User: What is the target?

Reply: It is a resolvase/invertase-type recombinase catalytic domain-containing protein from Actinomycetes, possibly just one domain of it.

User: Here are the sequences, the binder being a 63-residue minibinder.

Target: MTTHFAFAGRVSTEDQQDPQASHHWQIMRAEGLVKPHGEIVREYFDVGQSRSIPWQRRPRAAALLQALKDPDRGFDAVVIGEPQRAFYGNQFGLTFPVFVHYGVHLWVPEIGGPIDPESEAHDLVMSVFGGSSKGEGPRVFRRGF

Starting binder: PRSPKEEIRRIVHRKKDHMLQDARFYPGDGDDPEELDELEDQAEERFERLLAPALRALRERRQ

A model of the two together, with the target as the first chain:
Amino acid sequence: MTTHFAFAGRVSTEDQQDPQASHHWQIMRAEGLVKPHGEIVREYFDVGQSRSIPWQRRPRAAALLQALKDPDRGFDAVVIGEPQRAFYGNQFGLTFPVFVHYGVHLWVPEIGGPIDPESEAHDLVMSVFGGSSKGEGPRVFRRGF
Amino acid sequence: PRSPKEEIRRIVHRKKDHMLQDARFYPGDGDDPEELDELEDQAEERFERLLAPALRALRERRQ
């Protein structure tokens, strides 16, 4: 049985160099994770949206959240390419409960599979990934980190 | 089956590997391009900065 995935991703307006390369890189990372299990059949990719914009205000991410509510959505799980591009600050804690409520797994490359909602390790690392990017100026922490 | 401590280490180590790979192939893919340039020089320090808080938070939850 082949699992059908929806890919979710984002690139900001500040990434003027090559949005297509950014999209390609994120999807390649997601494909590398899901390849033994199934295929990506849908894409929700936001262009020109800052990482600080909550999912409900990103047009394609919001459409994905609505699709989670639809039992005929056409995919079984969601995969992201990079957690720090999908979730900034406390966004993971605010967004992931929607996935859990509708019974749709969220796959993350660094985890190597779906996030386990009962895993303390998964919860803590996803919180740290979002927090490590939040509010810290690149110049101040760049040198010490 | 991995303990929570071992699972945190595994995930954070994989995150470090991904950050190094991003810096080599696509350093401009992000909201903070200057931050990406620094990742190549400081990946080891960043690994420790991710790992220590996660392990500390795990220890605090178990009190």

Where is the site?

Reply: The binder's two helices meet a greasy target helix bearing Leu124, Val125, Val128 and Phe129, with acidic Glu120 and Asp123 at one end. Binder helix 1 continues past target Ile111 and Glu110 toward Arg29 and Trp25. Nothing here has been made or tested, so every structure and outcome is a prediction.

User: The first trial changes binder His18 to Lys and Glu38 to Pro. His18 rests against target Arg29, Pro109 and Glu110, hydrogen-bonding to the last; Glu38 has no lasting contact. What happens?

Reply: Predicted binding is much weaker than at the start, and no reliable pose emerges. Lysine may be repelled by target Arg29, or proline may disrupt helix 2.

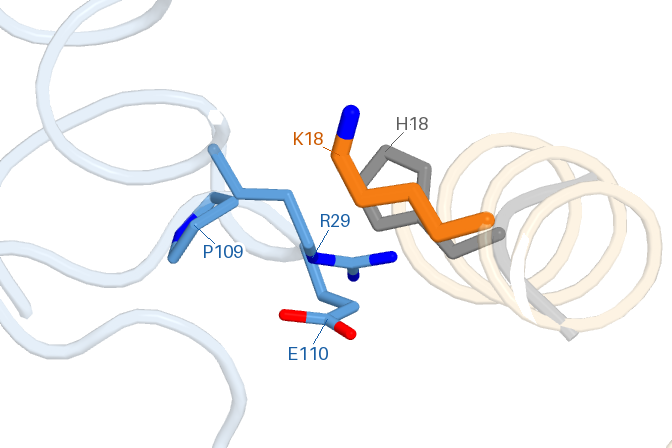
Binder His18 to Lys near target Arg29, Pro109 and Glu110, with the old side chain gray, the new one orange and target residues blue. In every panel, a dashed line is a polar contact in that particular model; the description keeps to bonds found in a majority of the models.

User: What about Pro4 to Asn with Ile11 to Thr? Pro4 grazes target Glu120 and Ala121, while Ile11 nestles among Glu110, Ile111, Val125 and Phe129.

Reply: This is a far poorer predicted binder, with no dependable placement. Small, polar threonine probably fills that greasy hollow badly, although Asn4 could contribute.

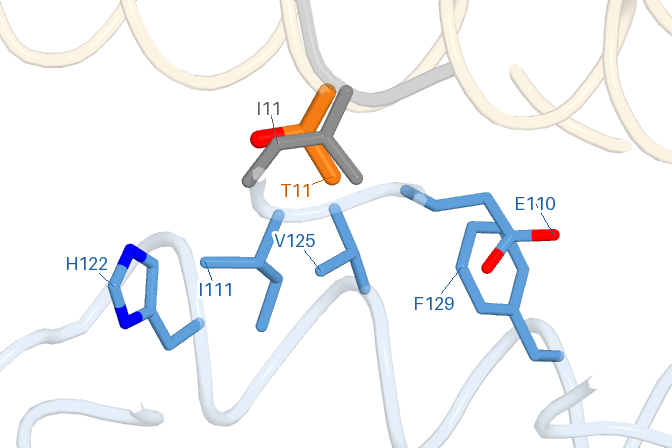
Ile11 to Thr, overlaid on the earlier pose, with target Ile111, Val125 and Phe129.

User: Next come Phe25 to Tyr, Glu45 to Ala and Arg46 to Glu. Phe25 lies against target Trp25, Glu45 has no regular partner, and Arg46 brushes Ser132 and Phe145.

Reply: The variant is superior by the score and becomes the best design so far, with all three replacements kept. Binder Tyr25 touches target Trp25 and Met28, Ala45 stays free, and Glu46 skims Ser132. The binder shifts, bringing its Tyr26 onto target Phe145 and its Glu35 onto Arg142. The broader interface may explain the gain, but no single replacement can be credited.

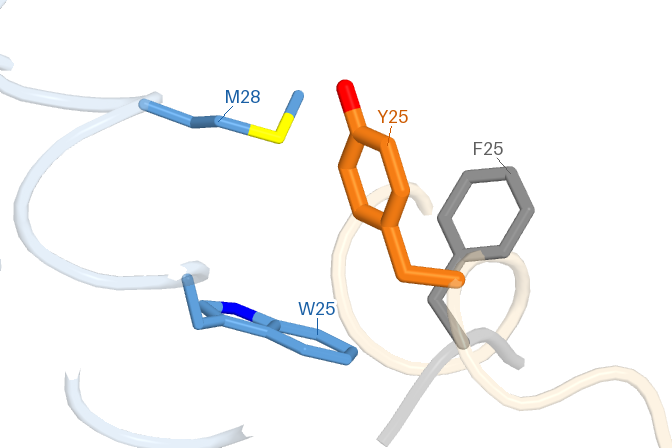
Binder Phe25 to Tyr with target Trp25 and Met28.

User: And Arg10 to Tyr with Tyr26 to Trp? Arg10 hydrogen-bonds to the backbone of target Ile111; Tyr26 contacts Ala21, Trp25 and Phe145.

Reply: Predicted binding is about the same, so neither is kept. Tyr10 has no stable contact, and Trp26 only grazes target Phe145. Other contacts also go, but binder Arg14 takes over the Ile111 bond and Arg24 pairs with target Glu82, perhaps compensating.

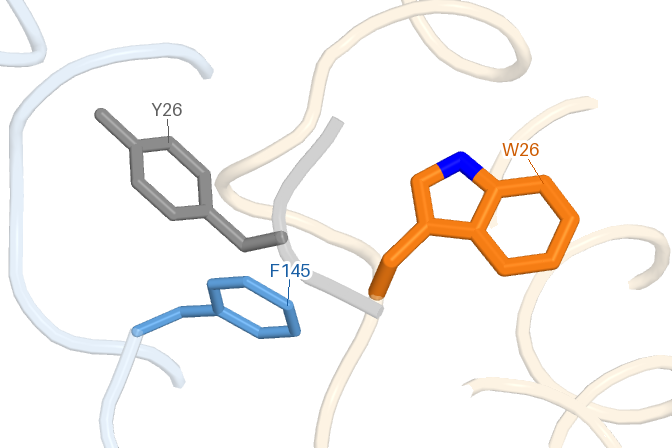
Tyr26 to Trp near target Phe145, with the old binder overlaid on the new pose.

User: How do Arg49 to His and Ala54 to Leu fare? Arg49 hydrogen-bonds to target Ser132, and Ala54 lightly touches Leu124 and Val128.

Reply: They are expected to reduce affinity. His49 loses its partner, while Leu54 presses on target Leu124, Val125 and Val128. The binder moves, separating its Ile8 from Val125 and breaking the bond from its His18 to Glu110. Leucine's bulk may nudge helix 1 out of place.

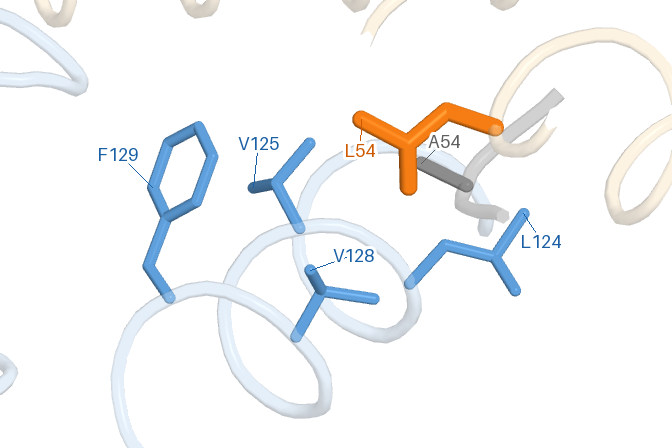
Ala54 to Leu with target Leu124, Val125, Val128 and Phe129.

User: Take Asp32 to Glu and Arg61 to Lys. Asp32 has no consistent contact; Arg61 forms a salt bridge with target Asp123 and leans on Leu124.

Reply: The result is inferior by the score. Glu32 remains free, and Lys61 keeps Leu124 but loses the bridge. Contacts with target Arg142 and Phe145 also disappear. Lysine preserves the charge, but may lack the reach and forked tip that suit Asp123.

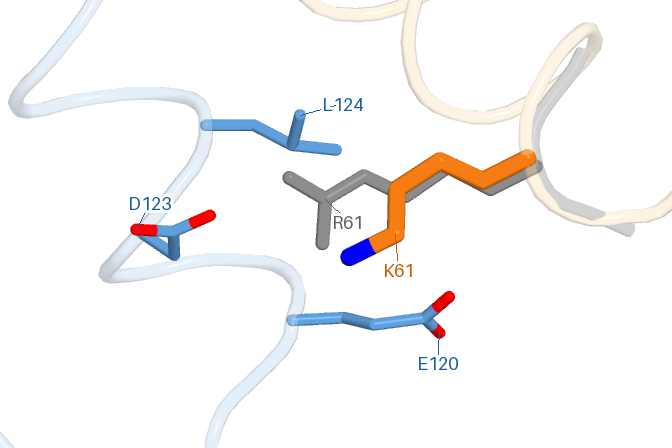
Arg61 to Lys with target Glu120, Asp123 and Leu124.

User: Another trial combines Ile11 to Met, Lys15 to Arg and Glu46 to Pro. Ile11 fills its hollow, and Glu46 skims target Ser132. Lys15 hydrogen-bonds to target Gln84, pairs with Glu110 and lies along Phe129.

Reply: Predicted binding is far weaker, without a trustworthy pose. Two closely fitted side chains change shape and a proline enters helix 2, so any of the three could be responsible.

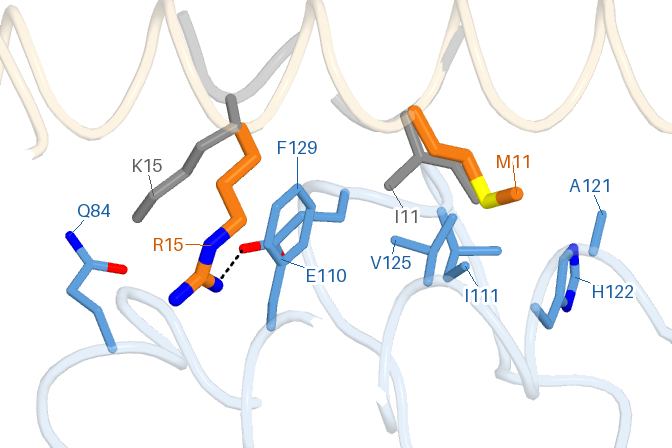
Ile11 to Met and Lys15 to Arg with target Gln84, Glu110, Ile111, Val125 and Phe129.

User: What of Tyr26 to Phe and Arg61 to His? Tyr26 touches target Ala21, Trp25 and Phe145; Arg61 holds Asp123 and Leu124.

Reply: The pair is expected to reduce affinity greatly. In a shifted pose, Phe26 meets target Gln17, Ala21, Ser22 and Trp25, His61 touches only Glu120, and binder Leu50 leaves Val128. Short, mostly neutral histidine plausibly cannot secure this end of helix 2, though Phe26 may share the blame.

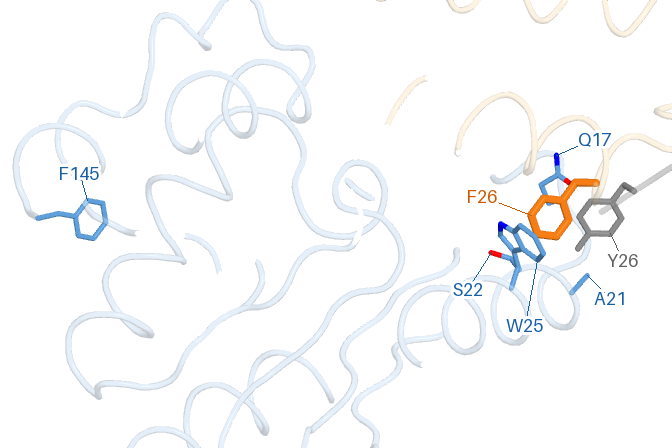
Tyr26 to Phe with target Gln17, Ala21, Ser22, Trp25 and Phe145.

User: Consider Arg10 to Gln and Glu46 to Asp. Arg10 bonds to the backbone of target Ile111, and Glu46 just reaches Ser132.

Reply: This variant is far inferior by the score, and its placement is uncertain. The contacts do not explain it, since the design with Tyr10 tolerates losing that bond. Aspartate's low helix propensity is one possibility.

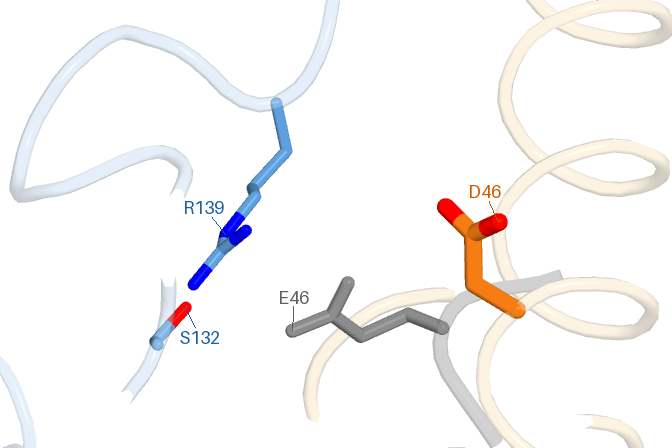
Glu46 to Asp, overlaid on the earlier pose, with target Ser132 and Arg139.

User: Now Ile8 to Trp, His18 to Lys and Glu35 to Asp. Ile8 sits on target Ala121 and Val125, His18 on Arg29, Pro109 and Glu110, and Glu35 touches Arg142 and pairs with Arg143.

Reply: Together they make a much poorer predicted binder, with no convincing pose. Tryptophan may be too bulky, and aspartate too short. Lys18 is again suspect, but is never tried alone.

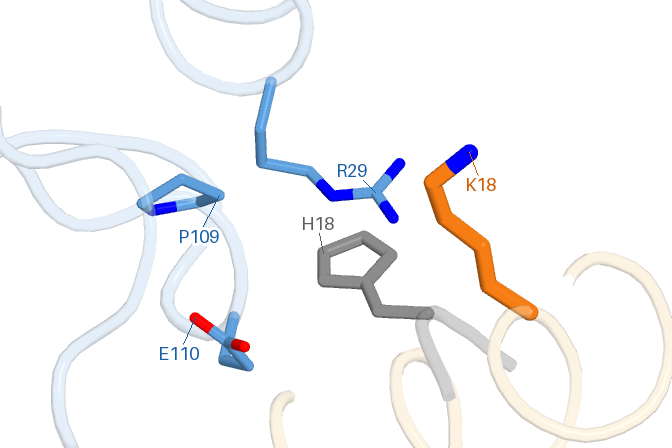
His18 to Lys, overlaid on the earlier pose, with target Arg29, Pro109 and Glu110.

User: What follows from Tyr26 to His and Pro53 to Glu? Tyr26 rests on target Ala21, Trp25 and Phe145, and Pro53 hardly touches Val128.

Reply: They are expected to enhance affinity, and both enter the best design so far. His26 contacts and hydrogen-bonds to target Arg142, which binder Glu35 leaves, while Glu53 settles against Val128. The new bond may help, as may removing a proline from helix 2.

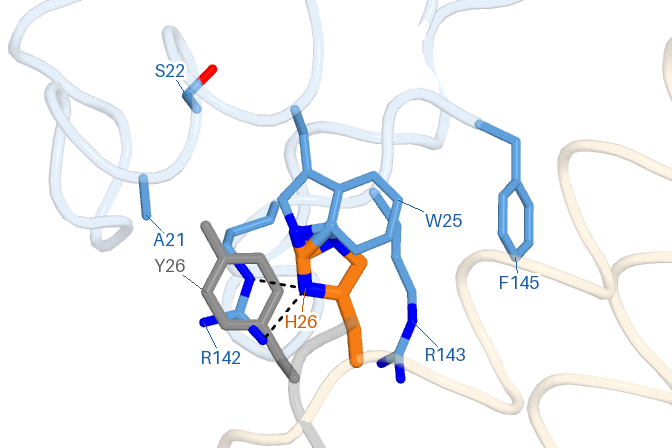
Tyr26 to His with target Trp25, Arg142, Arg143 and Phe145.

User: And Lys15 to Thr with Leu50 to Gln? Lys15 engages target Gln84, Glu110 and Phe129; Leu50 covers Val128 and Phe129.

Reply: Predicted binding is much weaker. Thr15 still touches Glu110 and Phe129 but loses the salt bridge and Gln84, while Gln50 retains only Val128. Binder Gln21 also loses its bond to target Arg29. Short, branched threonine may span this stretch poorly and destabilize helix 1, although this trial cannot separate the replacements.

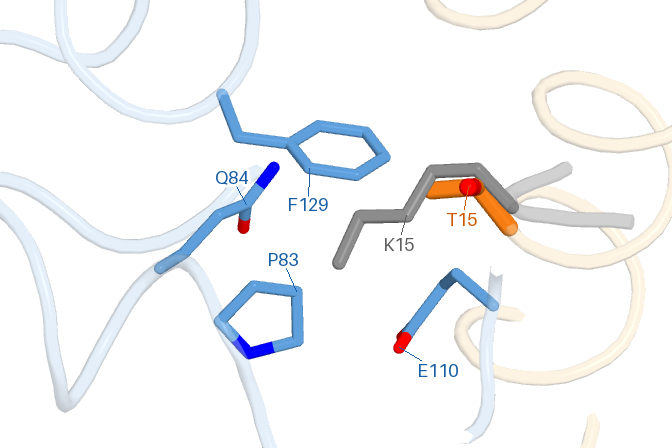
Lys15 to Thr with target Pro83, Gln84, Glu110 and Phe129.

User: Suppose we change Glu53 to Tyr and Arg61 to Leu. Glu53 contacts target Val128; Arg61 touches Glu120 and Leu124 and pairs with Asp123.

Reply: By the score, that is greatly inferior. Tyr53 keeps Val128, but Leu61 merely brushes Leu124, and binder Asp22 loses its bridge to target Arg29. Leucine offers the acidic patch no charge, a likely contributor.

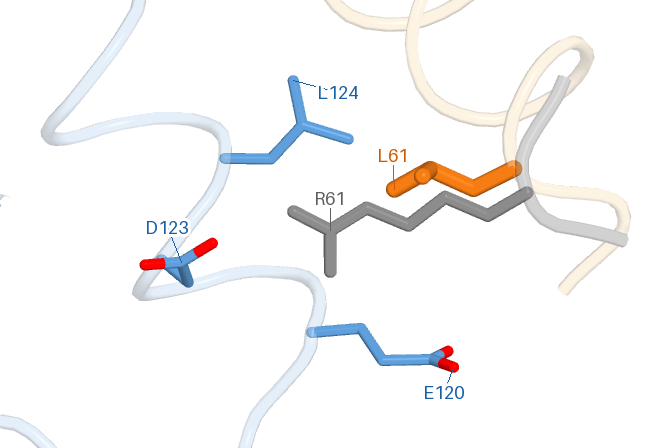
Arg61 to Leu with target Glu120, Asp123 and Leu124.

User: How about Leu50 to Ser and Glu53 to Gln? Both old residues touch target Val128, and Leu50 also reaches Phe129.

Reply: Predicted binding is essentially unchanged, and neither is adopted. Ser50 scarcely meets Val128, Gln53 stays on it, and the binder shifts so that its Leu39 finds target Phe141. Leucine at 50 and a charge at 53 both appear dispensable.

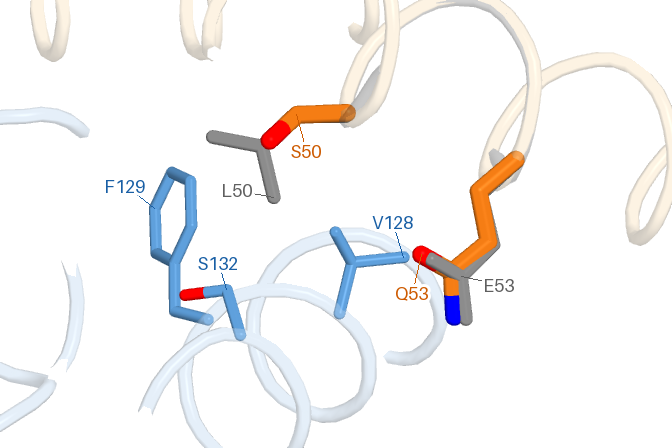
Leu50 to Ser and Glu53 to Gln with target Val128, Phe129 and Ser132.

User: Next are Asp22 to Tyr, Leu39 to Met and Leu58 to Gln. Asp22 pairs with target Arg29 and contacts Arg143, but sits near like-charged Glu82. Leu39 grazes Arg143; Leu58 covers Glu120 and Leu124.

Reply: This is a poorer predicted binder. Tyr22 lies on target Trp25 and bonds to the Gly144 backbone, Met39 reaches Phe141, and Gln58 keeps only Leu124. The gains may not repay the lost salt bridge and the less greasy cover over Leu124.

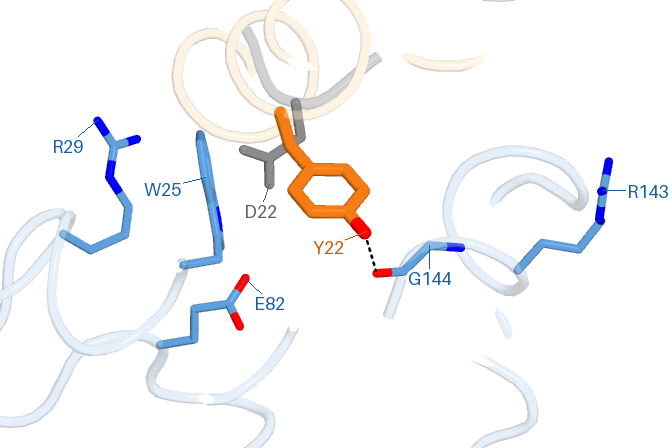
Asp22 to Tyr with target Trp25, Arg29, Glu82, Arg143 and Gly144.

User: What about Val12 to Leu with Leu50 to Gln? Val12 just touches target Val125, while Leu50 lies on Val128 and Phe129.

Reply: Predicted binding is stronger, and the best design so far takes both. Leu12 reaches Val125 and Phe129, while Gln50 keeps Val128. The longer leucine probably fills room along the greasy helix, though its effect is not isolated. Gln50's presence here also points to Thr15 as the earlier problem.

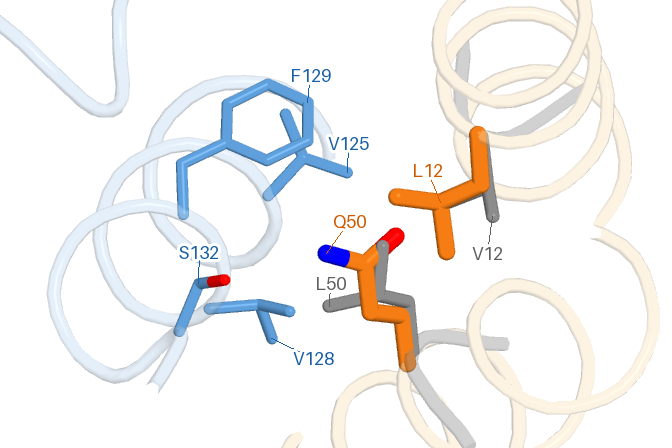
Val12 to Leu and Leu50 to Gln with target Val125, Val128, Phe129 and Ser132.

User: And Lys15 to Met, Gln21 to Glu and Gln42 to Met? Lys15 engages target Gln84, Glu110 and Phe129, Gln21 hydrogen-bonds to Arg29, and Gln42 touches Phe141 and Phe145.

Reply: They are expected to leave affinity about level, so none is retained. Met15 loses the polar bonds but lies against target Pro83, Gln84, Glu110 and Phe129. Glu21 forms a salt bridge with Arg29, and Met42 keeps only Phe141. Length may matter more than charge at 15, unless the new bridge masks a loss.

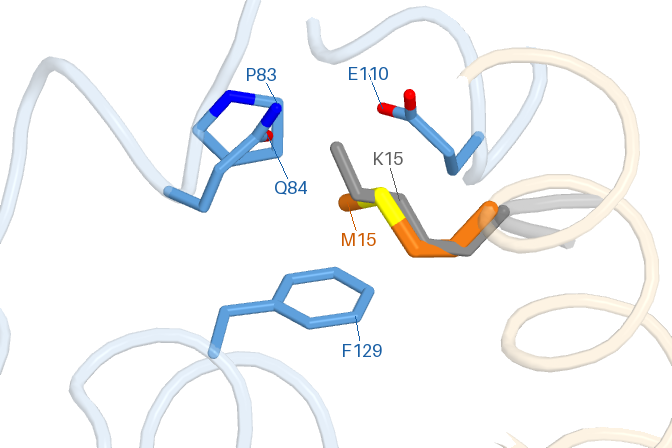
Lys15 to Met with target Pro83, Gln84, Glu110 and Phe129.

User: Which design is best overall?

Reply: The one carrying Val12 to Leu, Phe25 to Tyr, Tyr26 to His, Glu45 to Ala, Arg46 to Glu, Leu50 to Gln and Pro53 to Glu. It is a far better predicted binder than the start, with a confidently modelled interface in which its His26 now rests on target Arg143.

Final binder: PRSPKEEIRRILHRKKDHMLQDARYHPGDGDDPEELDELEDQAEAEFERQLAEALRALRERRQ

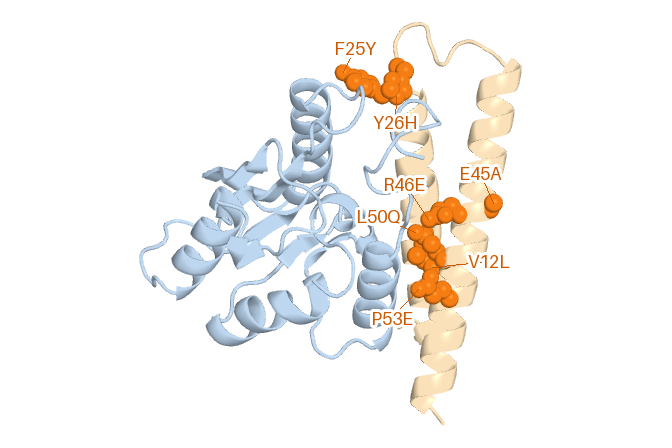
The final complex, with the target pale blue, the binder pale orange and side chains that differ from the start as orange spheres.

User: So what does this target want from a binder?

Reply: The predictions favor aliphatic binder residues Ile8, Ile11 and Leu12 over target Val125 and its neighbors, and Leu58 over Leu124. They favor a long lysine or methionine at 15, His18 beside target Glu110, and Gln21 and Asp22 facing Arg29. In the binder's loop, Tyr25 suits target Trp25, and His26 suits the region around Arg143. Arg61 pairs with target Asp123, and every variant replacing it fares worse. Binder positions 50 and 53 accept polar side chains.

Since the replacements come in groups, the cautions are inferences: avoid new prolines in helix 2, extra bulk at 8 or 54, threonine at 11 or 15, lysine at 18, and giving up the arginine at 61.